# Shaping a minibinder for riboflavin kinase/FMN adenylyltransferase

The target is a bacterial bifunctional riboflavin kinase/FMN adenylyltransferase, possibly a single domain of it: MQIFSDTRKLRKKAANPVVTLGNFDGLHLGHQEILRKVRERAKKLGCPSVVYTFEPHPLKVIAPEKSPPLILDPAKKAELVESFGIDYMVVARFTKEFAAKHPREFVEEELLPLGVREVWVGHDFSFGTGRAGTVEYLQALGRELGFSVRVVPAYRKGGEVVSSSRIRRLVAEGSVGKAGMLLAGLSP

The starting design is a 63-residue minibinder: MNYFIMTAKELLKLFEEKAKKFPEKYKDILKHYKKLEKEGFGEDGYYNLASDLAALEYELEKQ

Here is the predicted structure of the unmutated complex.
């Protein structure tokens, strides 16, 4: 699997992909289900699959001395993404300037040059300054600019939603074993 | 995994304090995060709060 820092060089290698956008923080069971579905969808359409993610975590940028250790090492994250049969990975650099970017600017700079077919996001996804980039906003851009948006529902295990926020809360409370169960394949 | 992390509650308090410099721009997003604090942050809520704080700091540095 080739890894890129942005989509500029990727556009020469991958035409009209299925792209999933997310933080993929910890690559928990919910993330792993998204990767499987995206790979299956790209295969059905006969096009490349792309994971688009961000590093470092924003807290590392604003308060590095108070930033949590990574749930998952970036090199290990890339290995796991590859193991799901994803064709390409983009790891965009998170900076304060990037965080202040308007959502339309991101789509026009990073997604449109790929001729993206489908963009897959979680149901609570948002991006850009002041969180102006809602799922609804991204769907409206897709209708205007010629791509579809797939919204992935929350993943449940044992009747409860699996999320990065739940995992971080469990770790903060000292419930490391419960957190590890939601990361399956990442626990010692 | 042992973490020494800033909690979502701590992060929200920090965001609210800094957002006072731009009361109209951030009032709706602050309301949104206060609602999430009560209901749960979900997949991206914590990340998004930290990202919005980074954007807010970028704007404060521009003043």
């Amino acid at each position: 699997m080739q890894i890129f820092s942005d989509t500029r060089k990727l556009r020469k290698k991958a035409a009209n992909p299925v792209v999933t956008l997310g933080n993929f923080d910890g690559l928990h069971l919910g993330h792993q289900e998204i990767l499987r579905k995206v790979r299956e969808r790209a295969k059905k359409l006969g096009c490349p699959s792309v994971v688009y993610t961000f590093e470092p975590h924003p807290l590392k940028v604003i308060a590095p001395e108070k930033s949590p250790p990574l749930i998952l090492d970036p090199a290990k994250k890339a290995e796991l993404v590859e193991s799901f049969g994803i064709d390409y990975m983009v790891v965009a650099r998170f900076t304060k300037e990037f965080a202040a970017k308007h959502p339309r600017e991101f789509v026009e700079e990073e997604l449109l040059p790929l001729g993206v077919r489908e963009v897959w996001v979680g149901h609570d996804f948002s991006f850009g300054t002041g969180r102006a980039g809602t799922v609804e906003y991204l769907q409206a851009l897709g209708r205007e600019l010629g791509f579809s948006v797939r919204v992935v529902p929350a993943y449940r295990k044992g009747g409860e939603v699996v999320s990065s926020s739940r995992i971080r809360r469990l770790v903060a409370e000292g419930s490391v074993g419960k957190a590890g169960m939601l990361l399956a394949g990442l626990s010692p | 995994m042992n973490y020494f992390i800033m909690t979502a509650k701590e992060l929200l308090k920090l965001f609210e304090e800094k957002a006072k410099k731009f009361p109209e721009k951030y009032k709706d997003i602050l309301k949104h995060y206060k609602k999430l604090e009560k209901e749960g942050f979900g997949e991206d809520g914590y990340y998004n709060l930290a990202s919005d704080l980074a954007a807010l700091e970028y704007e404060l540095e521009k003043q």

The binder's helix 3 runs from the target's His28 and His31, past Pro58 and Phe94, to Lys96 and Ala100. Helix 2 meets the target's Gly130 and Arg131, and the N-terminal loop lies against its Lys66 and Pro68. Nothing here is measured: every structure and outcome is a prediction. Each variant is compared with the working design, the best so far, and every mutation is in the binder.

## The first turns of helix 3

Glu43 hydrogen-bonds to the target's His28, His31 and Ser164. Is E43L a gain, a loss or a wash? A predicted gain, and it becomes the working design. The binder shifts: Leu43 rests on the target's Ile71 and Ile167, while binder Ile5 reaches the target's Leu183 and Ala184. These nonpolar contacts probably outweigh the lost hydrogen bonds, since burying a charge is costly.

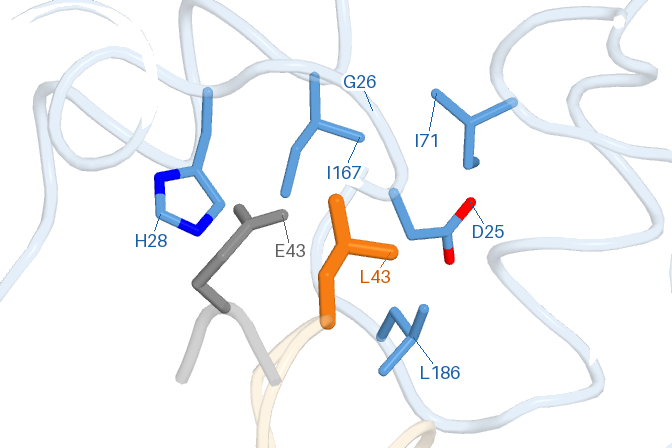
E43L near the target's His28, Ile71 and Ile167, with the old binder overlaid on the new pose, the old side chain gray, the new one orange and target residues blue. In every panel, a dashed line is a polar contact in that particular model; some don't hold up in repeat predictions, and the text doesn't count them.

Tyr47 lies against the target's Asn23, Asp25, His57 and Pro58. If we introduce Y47M, does binding go down? Yes, it is predicted to drop sharply. Met47 keeps only Asp25 and His57, and as the binder moves, its Asp44 loses a hydrogen bond to the target's Asn23. A flexible chain seems a poor substitute for a broad ring here.

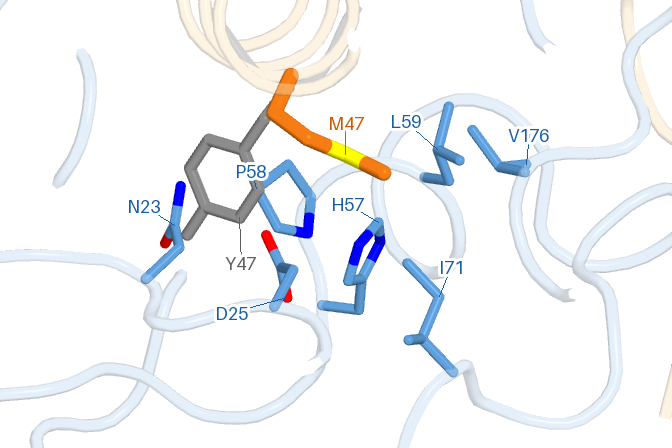
Y47M among the target's Asn23, Asp25, His57 and Pro58.

## Along helix 3 and the N-terminal loop

Ile5 touches the target's Pro68, Gly180, Leu183 and Ala184, while Asn48 only grazes its Asn23, Asp124 and Arg131. Does I5H+N48R retain, exceed or fall short of the working design's binding? It falls far short in the prediction, with no reliable placement on the target. Histidine may suit the nonpolar patch poorly, or arginine may be repelled by Arg131; the pair cannot tell us which.

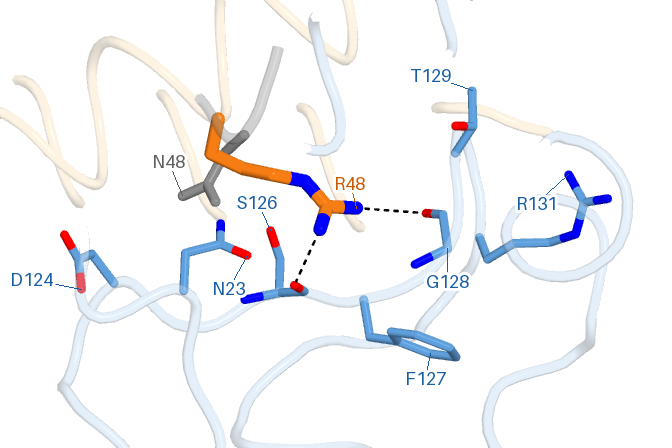
N48R near the target's Asn23, Asp124 and Arg131.

Leu43 sits on the target's Ile71 and Ile167, and Tyr58 on its Lys96, Glu97 and Ala100. Is L43Y+Y58F a stronger binder or a weaker one? A much weaker one, as modelled. Tyr43 finds many different neighbours, including the target's His28, His123 and Ala154, but the binder shifts and Ile5 leaves Leu183 and Ala184. Phe58 keeps only Lys96. Either mutation could be responsible, and plentiful contacts at one residue evidently guarantee little.

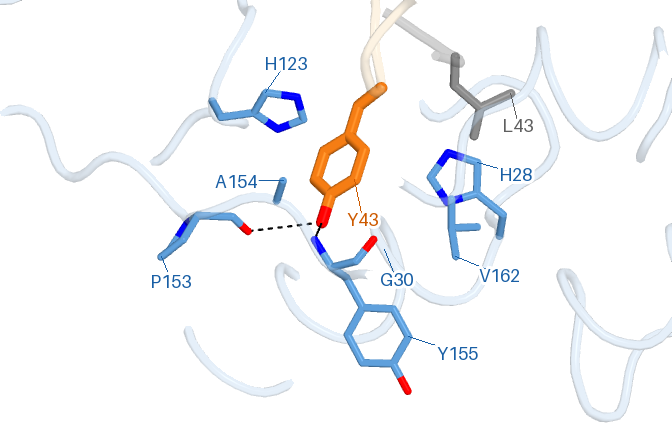
L43Y with the target's His28, His123, Ala154 and Tyr155, the old binder overlaid on the new pose.

Asn48 has only glancing contacts, and Glu59 hydrogen-bonds to the target's Thr129. What verdict does N48A+E59K deserve? Strongly unfavourable: predicted binding falls, and no convincing complex emerges. Lysine cannot accept a hydrogen bond as glutamate does, which may matter, but the loss of Asn48 could matter too.

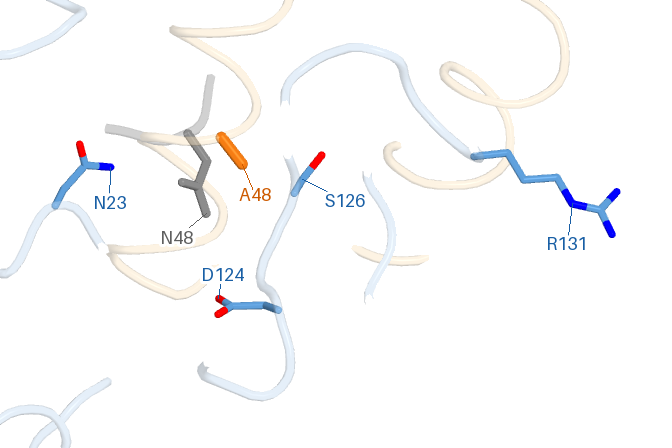
N48A beside the target's Asn23, Asp124, Ser126 and Arg131.

## Facing the target's C-terminal end

Gly42, just before helix 3, brushes the target's Leu186. Gain, loss or wash for G42M? A predicted loss. Met42 finds no lasting partner, and the binder shifts, taking Ile5 off the target's Pro68, Leu183 and Ala184. Perhaps this loop needs a backbone shape that glycine adopts more easily.

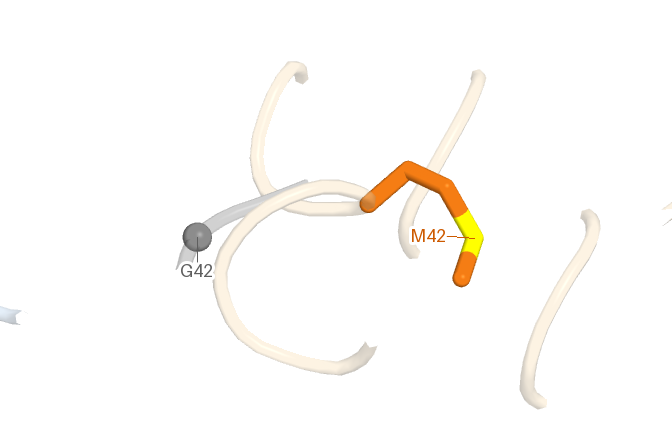
G42M, with the old binder overlaid on the new pose and no target residue near enough to draw.

Phe41 skims the target's Gly185 and Leu186, and Ala50 sits against its Pro58 and Leu59. If we make F41W+A50W, does binding drop? Yes, steeply, according to the prediction, which yields no dependable binding position. Tryptophan plausibly overfills the space an alanine occupied, although neither mutation is tested alone.

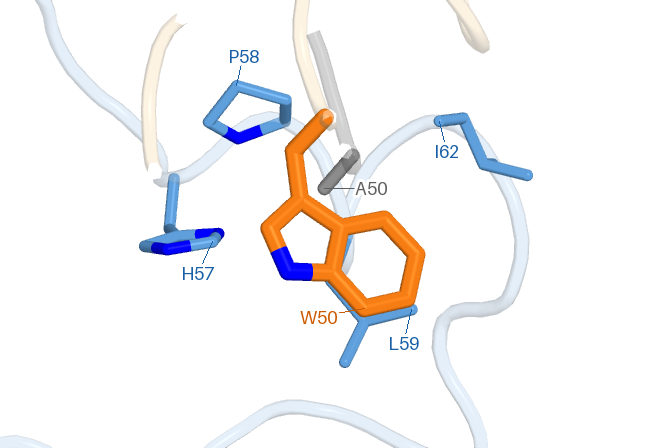
A50W against the target's His57, Pro58, Leu59 and Ile62.

Ala8, in helix 1, shares a backbone hydrogen bond with the target's Ala184. Does A8L match, exceed or fall short of the working design? Its predicted binding falls short. Leu8 only grazes the target's Arg168, and the shifted binder loses Ile5's contacts with Leu183 and Ala184. The branched side chain may hinder the close approach of the two backbones.

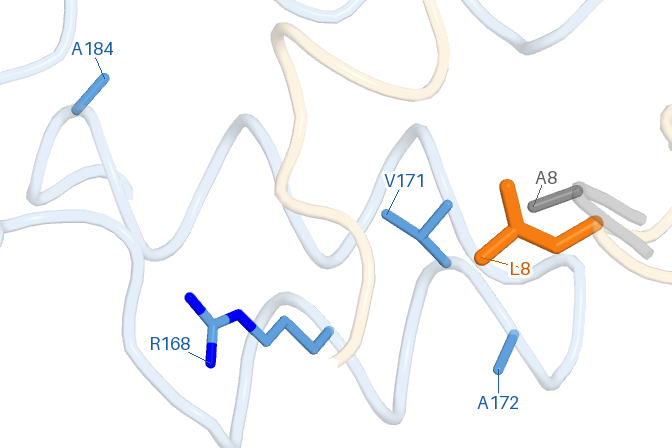
A8L near the target's Arg168, Val171 and Ala184.

## The edges of the interface

Glu61, at the far end of helix 3, forms a salt bridge with the target's Lys96. Is E61D stronger or weaker? Neither; it is predicted to bind about equally, and is not kept. Asp61 preserves the bridge, suggesting that either acid can reach the flexible lysine.

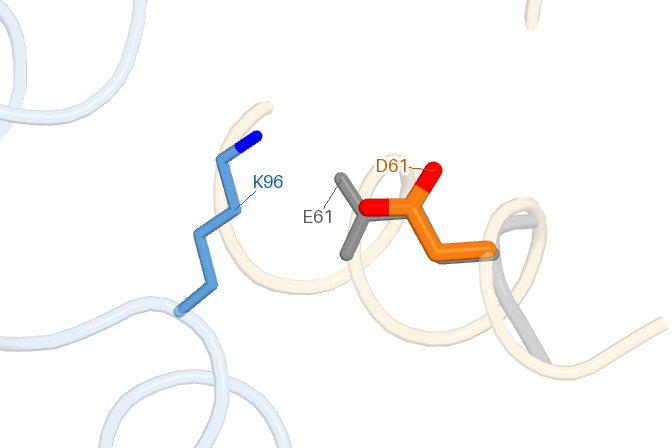
E61D beside the target's Lys96.

Phe4 lightly touches the target's Glu65 and Lys66, and Tyr58 covers its Lys96, Glu97 and Ala100. What is the verdict on F4W+Y58F? Very unfavourable for predicted binding, with no trustworthy pose. Both variants containing Y58F fare badly, so the tyrosine hydroxyl may help beside these charged residues. Each carries a second mutation, however, which leaves the question open.

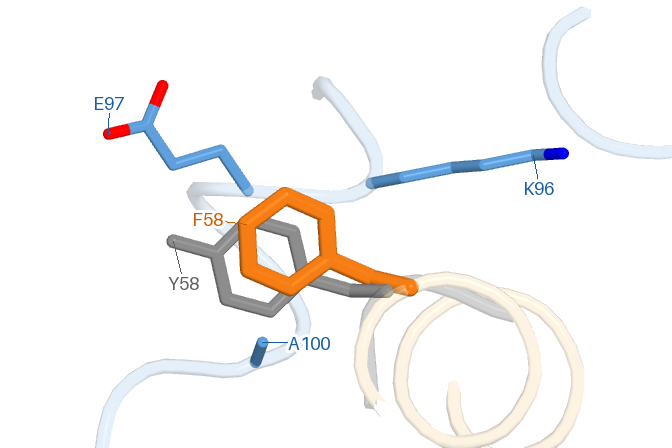
Y58F with the target's Lys96, Glu97 and Ala100.

His32, in helix 2, just reaches the target's Arg131, and Phe41 skims its Gly185 and Leu186. Is H32Y+F41A a gain, a loss or a wash? The prediction is a loss. Tyr32 settles against Arg131, but Ala41 has no steady contact, and binder Ile5 and Thr7 slip off the target's Ala184. Once again a shift away from that patch accompanies a poorer result, though either mutation could cause it.

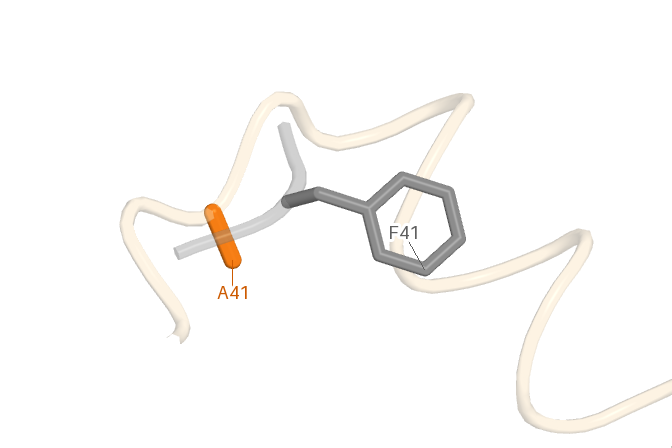
F41A, with the old binder overlaid on the new pose and no target residue within drawing distance.

## The binder's loops

Phe4 makes only slight contact with the target's Glu65 and Lys66. If we introduce F4N alone, does binding go down? No, it is predicted to go up, and this becomes the working design. Asn4 lies against Lys66. A small polar residue probably suits this charged edge better than a largely unused ring.

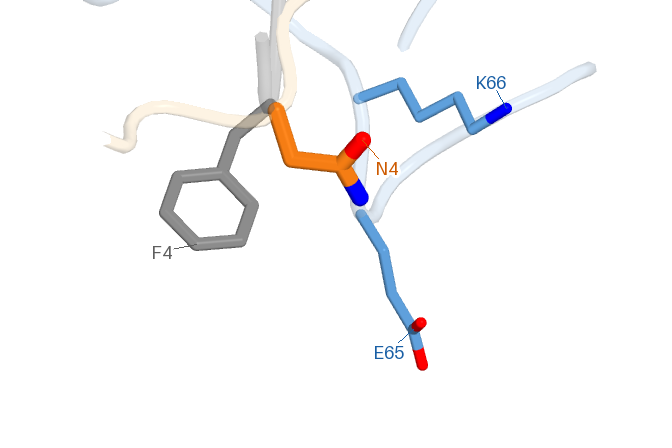
F4N next to the target's Glu65 and Lys66.

Ala8 makes its backbone hydrogen bond with the target's Ala184, and Phe41 now makes one with the target's Ser187. Does A8N+F41M retain, exceed or fall short of this binding? It is predicted to retain it, and is not adopted. Asn8 has no steady partner, Met41 grazes the target's Arg168, and Ile5 loses Leu183 and Ala184. Binder Tyr33 gains a hydrogen bond to the target's Arg131 and Leu43 picks up its Ile167, which may compensate.

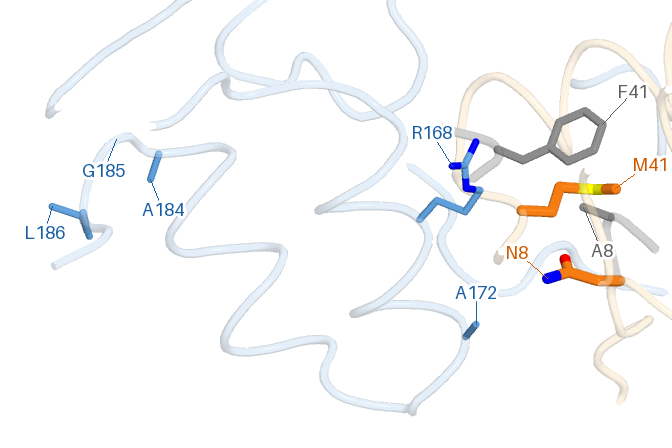
A8N+F41M near the target's Arg168, Ala184 and Leu186.

Tyr3 rests on the target's Leu183, and Phe41 has that backbone bond to Ser187. Is Y3V+F41M a stronger binder or a weaker one? Stronger, as computed, and both mutations enter the working design. Val3 makes no lasting contact, while Met41 keeps the backbone bond and nestles against the target's Leu186. That nonpolar contact could help, but F41M brings no net gain alongside A8N, so the credit stays with the pair.

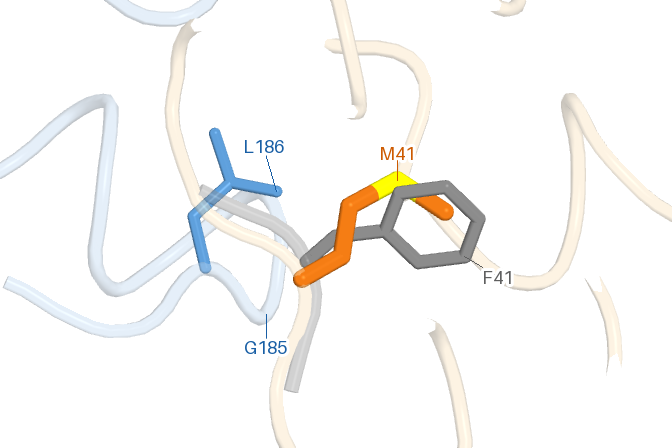
F41M beside the target's Gly185 and Leu186.

## Helix 2 and the core of the interface

Ile29 lies on the target's Gly130 and Arg131. What verdict should I29R get? Neutral; predicted binding is flat, and Ile29 stays. Arg29 touches the same two residues, presumably using its hydrocarbon stem while keeping its charge away from Arg131.

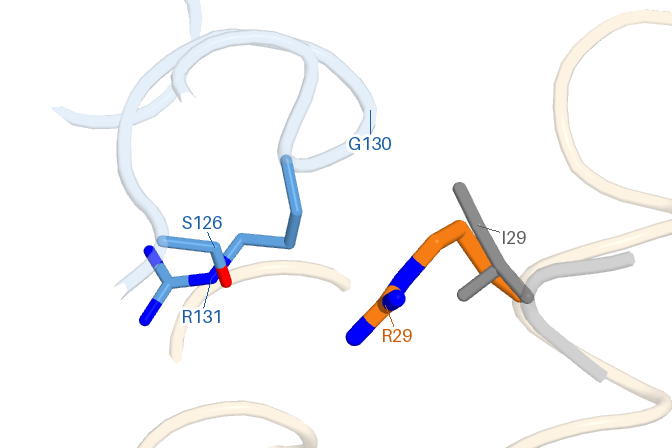
I29R by the target's Ser126, Gly130 and Arg131.

Tyr47 still contacts the target's Asn23, Asp25, His57 and Pro58. Gain, loss or wash for Y47F? A predicted wash, so Tyr47 remains. Phe47 keeps Asn23, His57 and Pro58, trading Asp25 for the target's Phe54. Set beside Y47M, this suggests that the ring matters and the hydroxyl is dispensable.

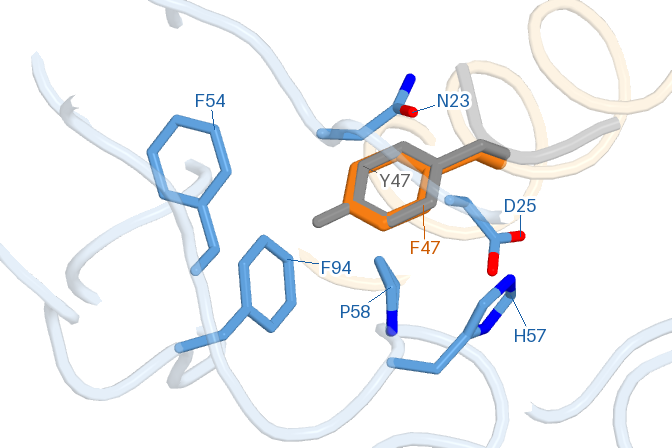
Y47F among the target's Asn23, Phe54, His57 and Pro58.

## The whole interface

The best design carries Y3V+F4N+F41M+E43L, and is predicted to bind far better than the start, with a confidently modelled interface: MNVNIMTAKELLKLFEEKAKKFPEKYKDILKHYKKLEKEGMGLDGYYNLASDLAALEYELEKQ

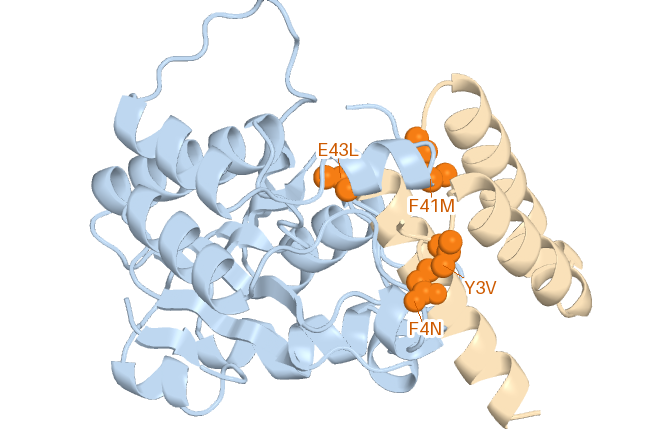
The final complex, with the target pale blue, the binder pale orange and side chains that differ from the start as orange spheres.

What does this target want? The predictions favour an interface carried by helix 3, with an aromatic ring at binder position 47 against the target's His57 and Pro58. They prefer leucine to glutamate at 43, where it finally rests on the target's Leu70 and Met181. Either acid at 61 pairs with the target's Lys96. Ala50, Tyr58 and Asn48 with Glu59 are prudent to keep, although they were changed only in double mutants.

Around the helix, the predictions favour a small polar residue at 4, whose backbone ends up bonded to the target's Ser67, and glycine at 42. Binder Ile5, Thr7 and Ala8 hold the patch around the target's Ala184, and Met41, adopted together with Val3, covers its Leu186. The changes to avoid are methionine at 47 or 42 and leucine at 8. More tentatively, avoid larger rings at 4, 41, 43 and 50, and mutations that pull Ile5 off its patch without compensation.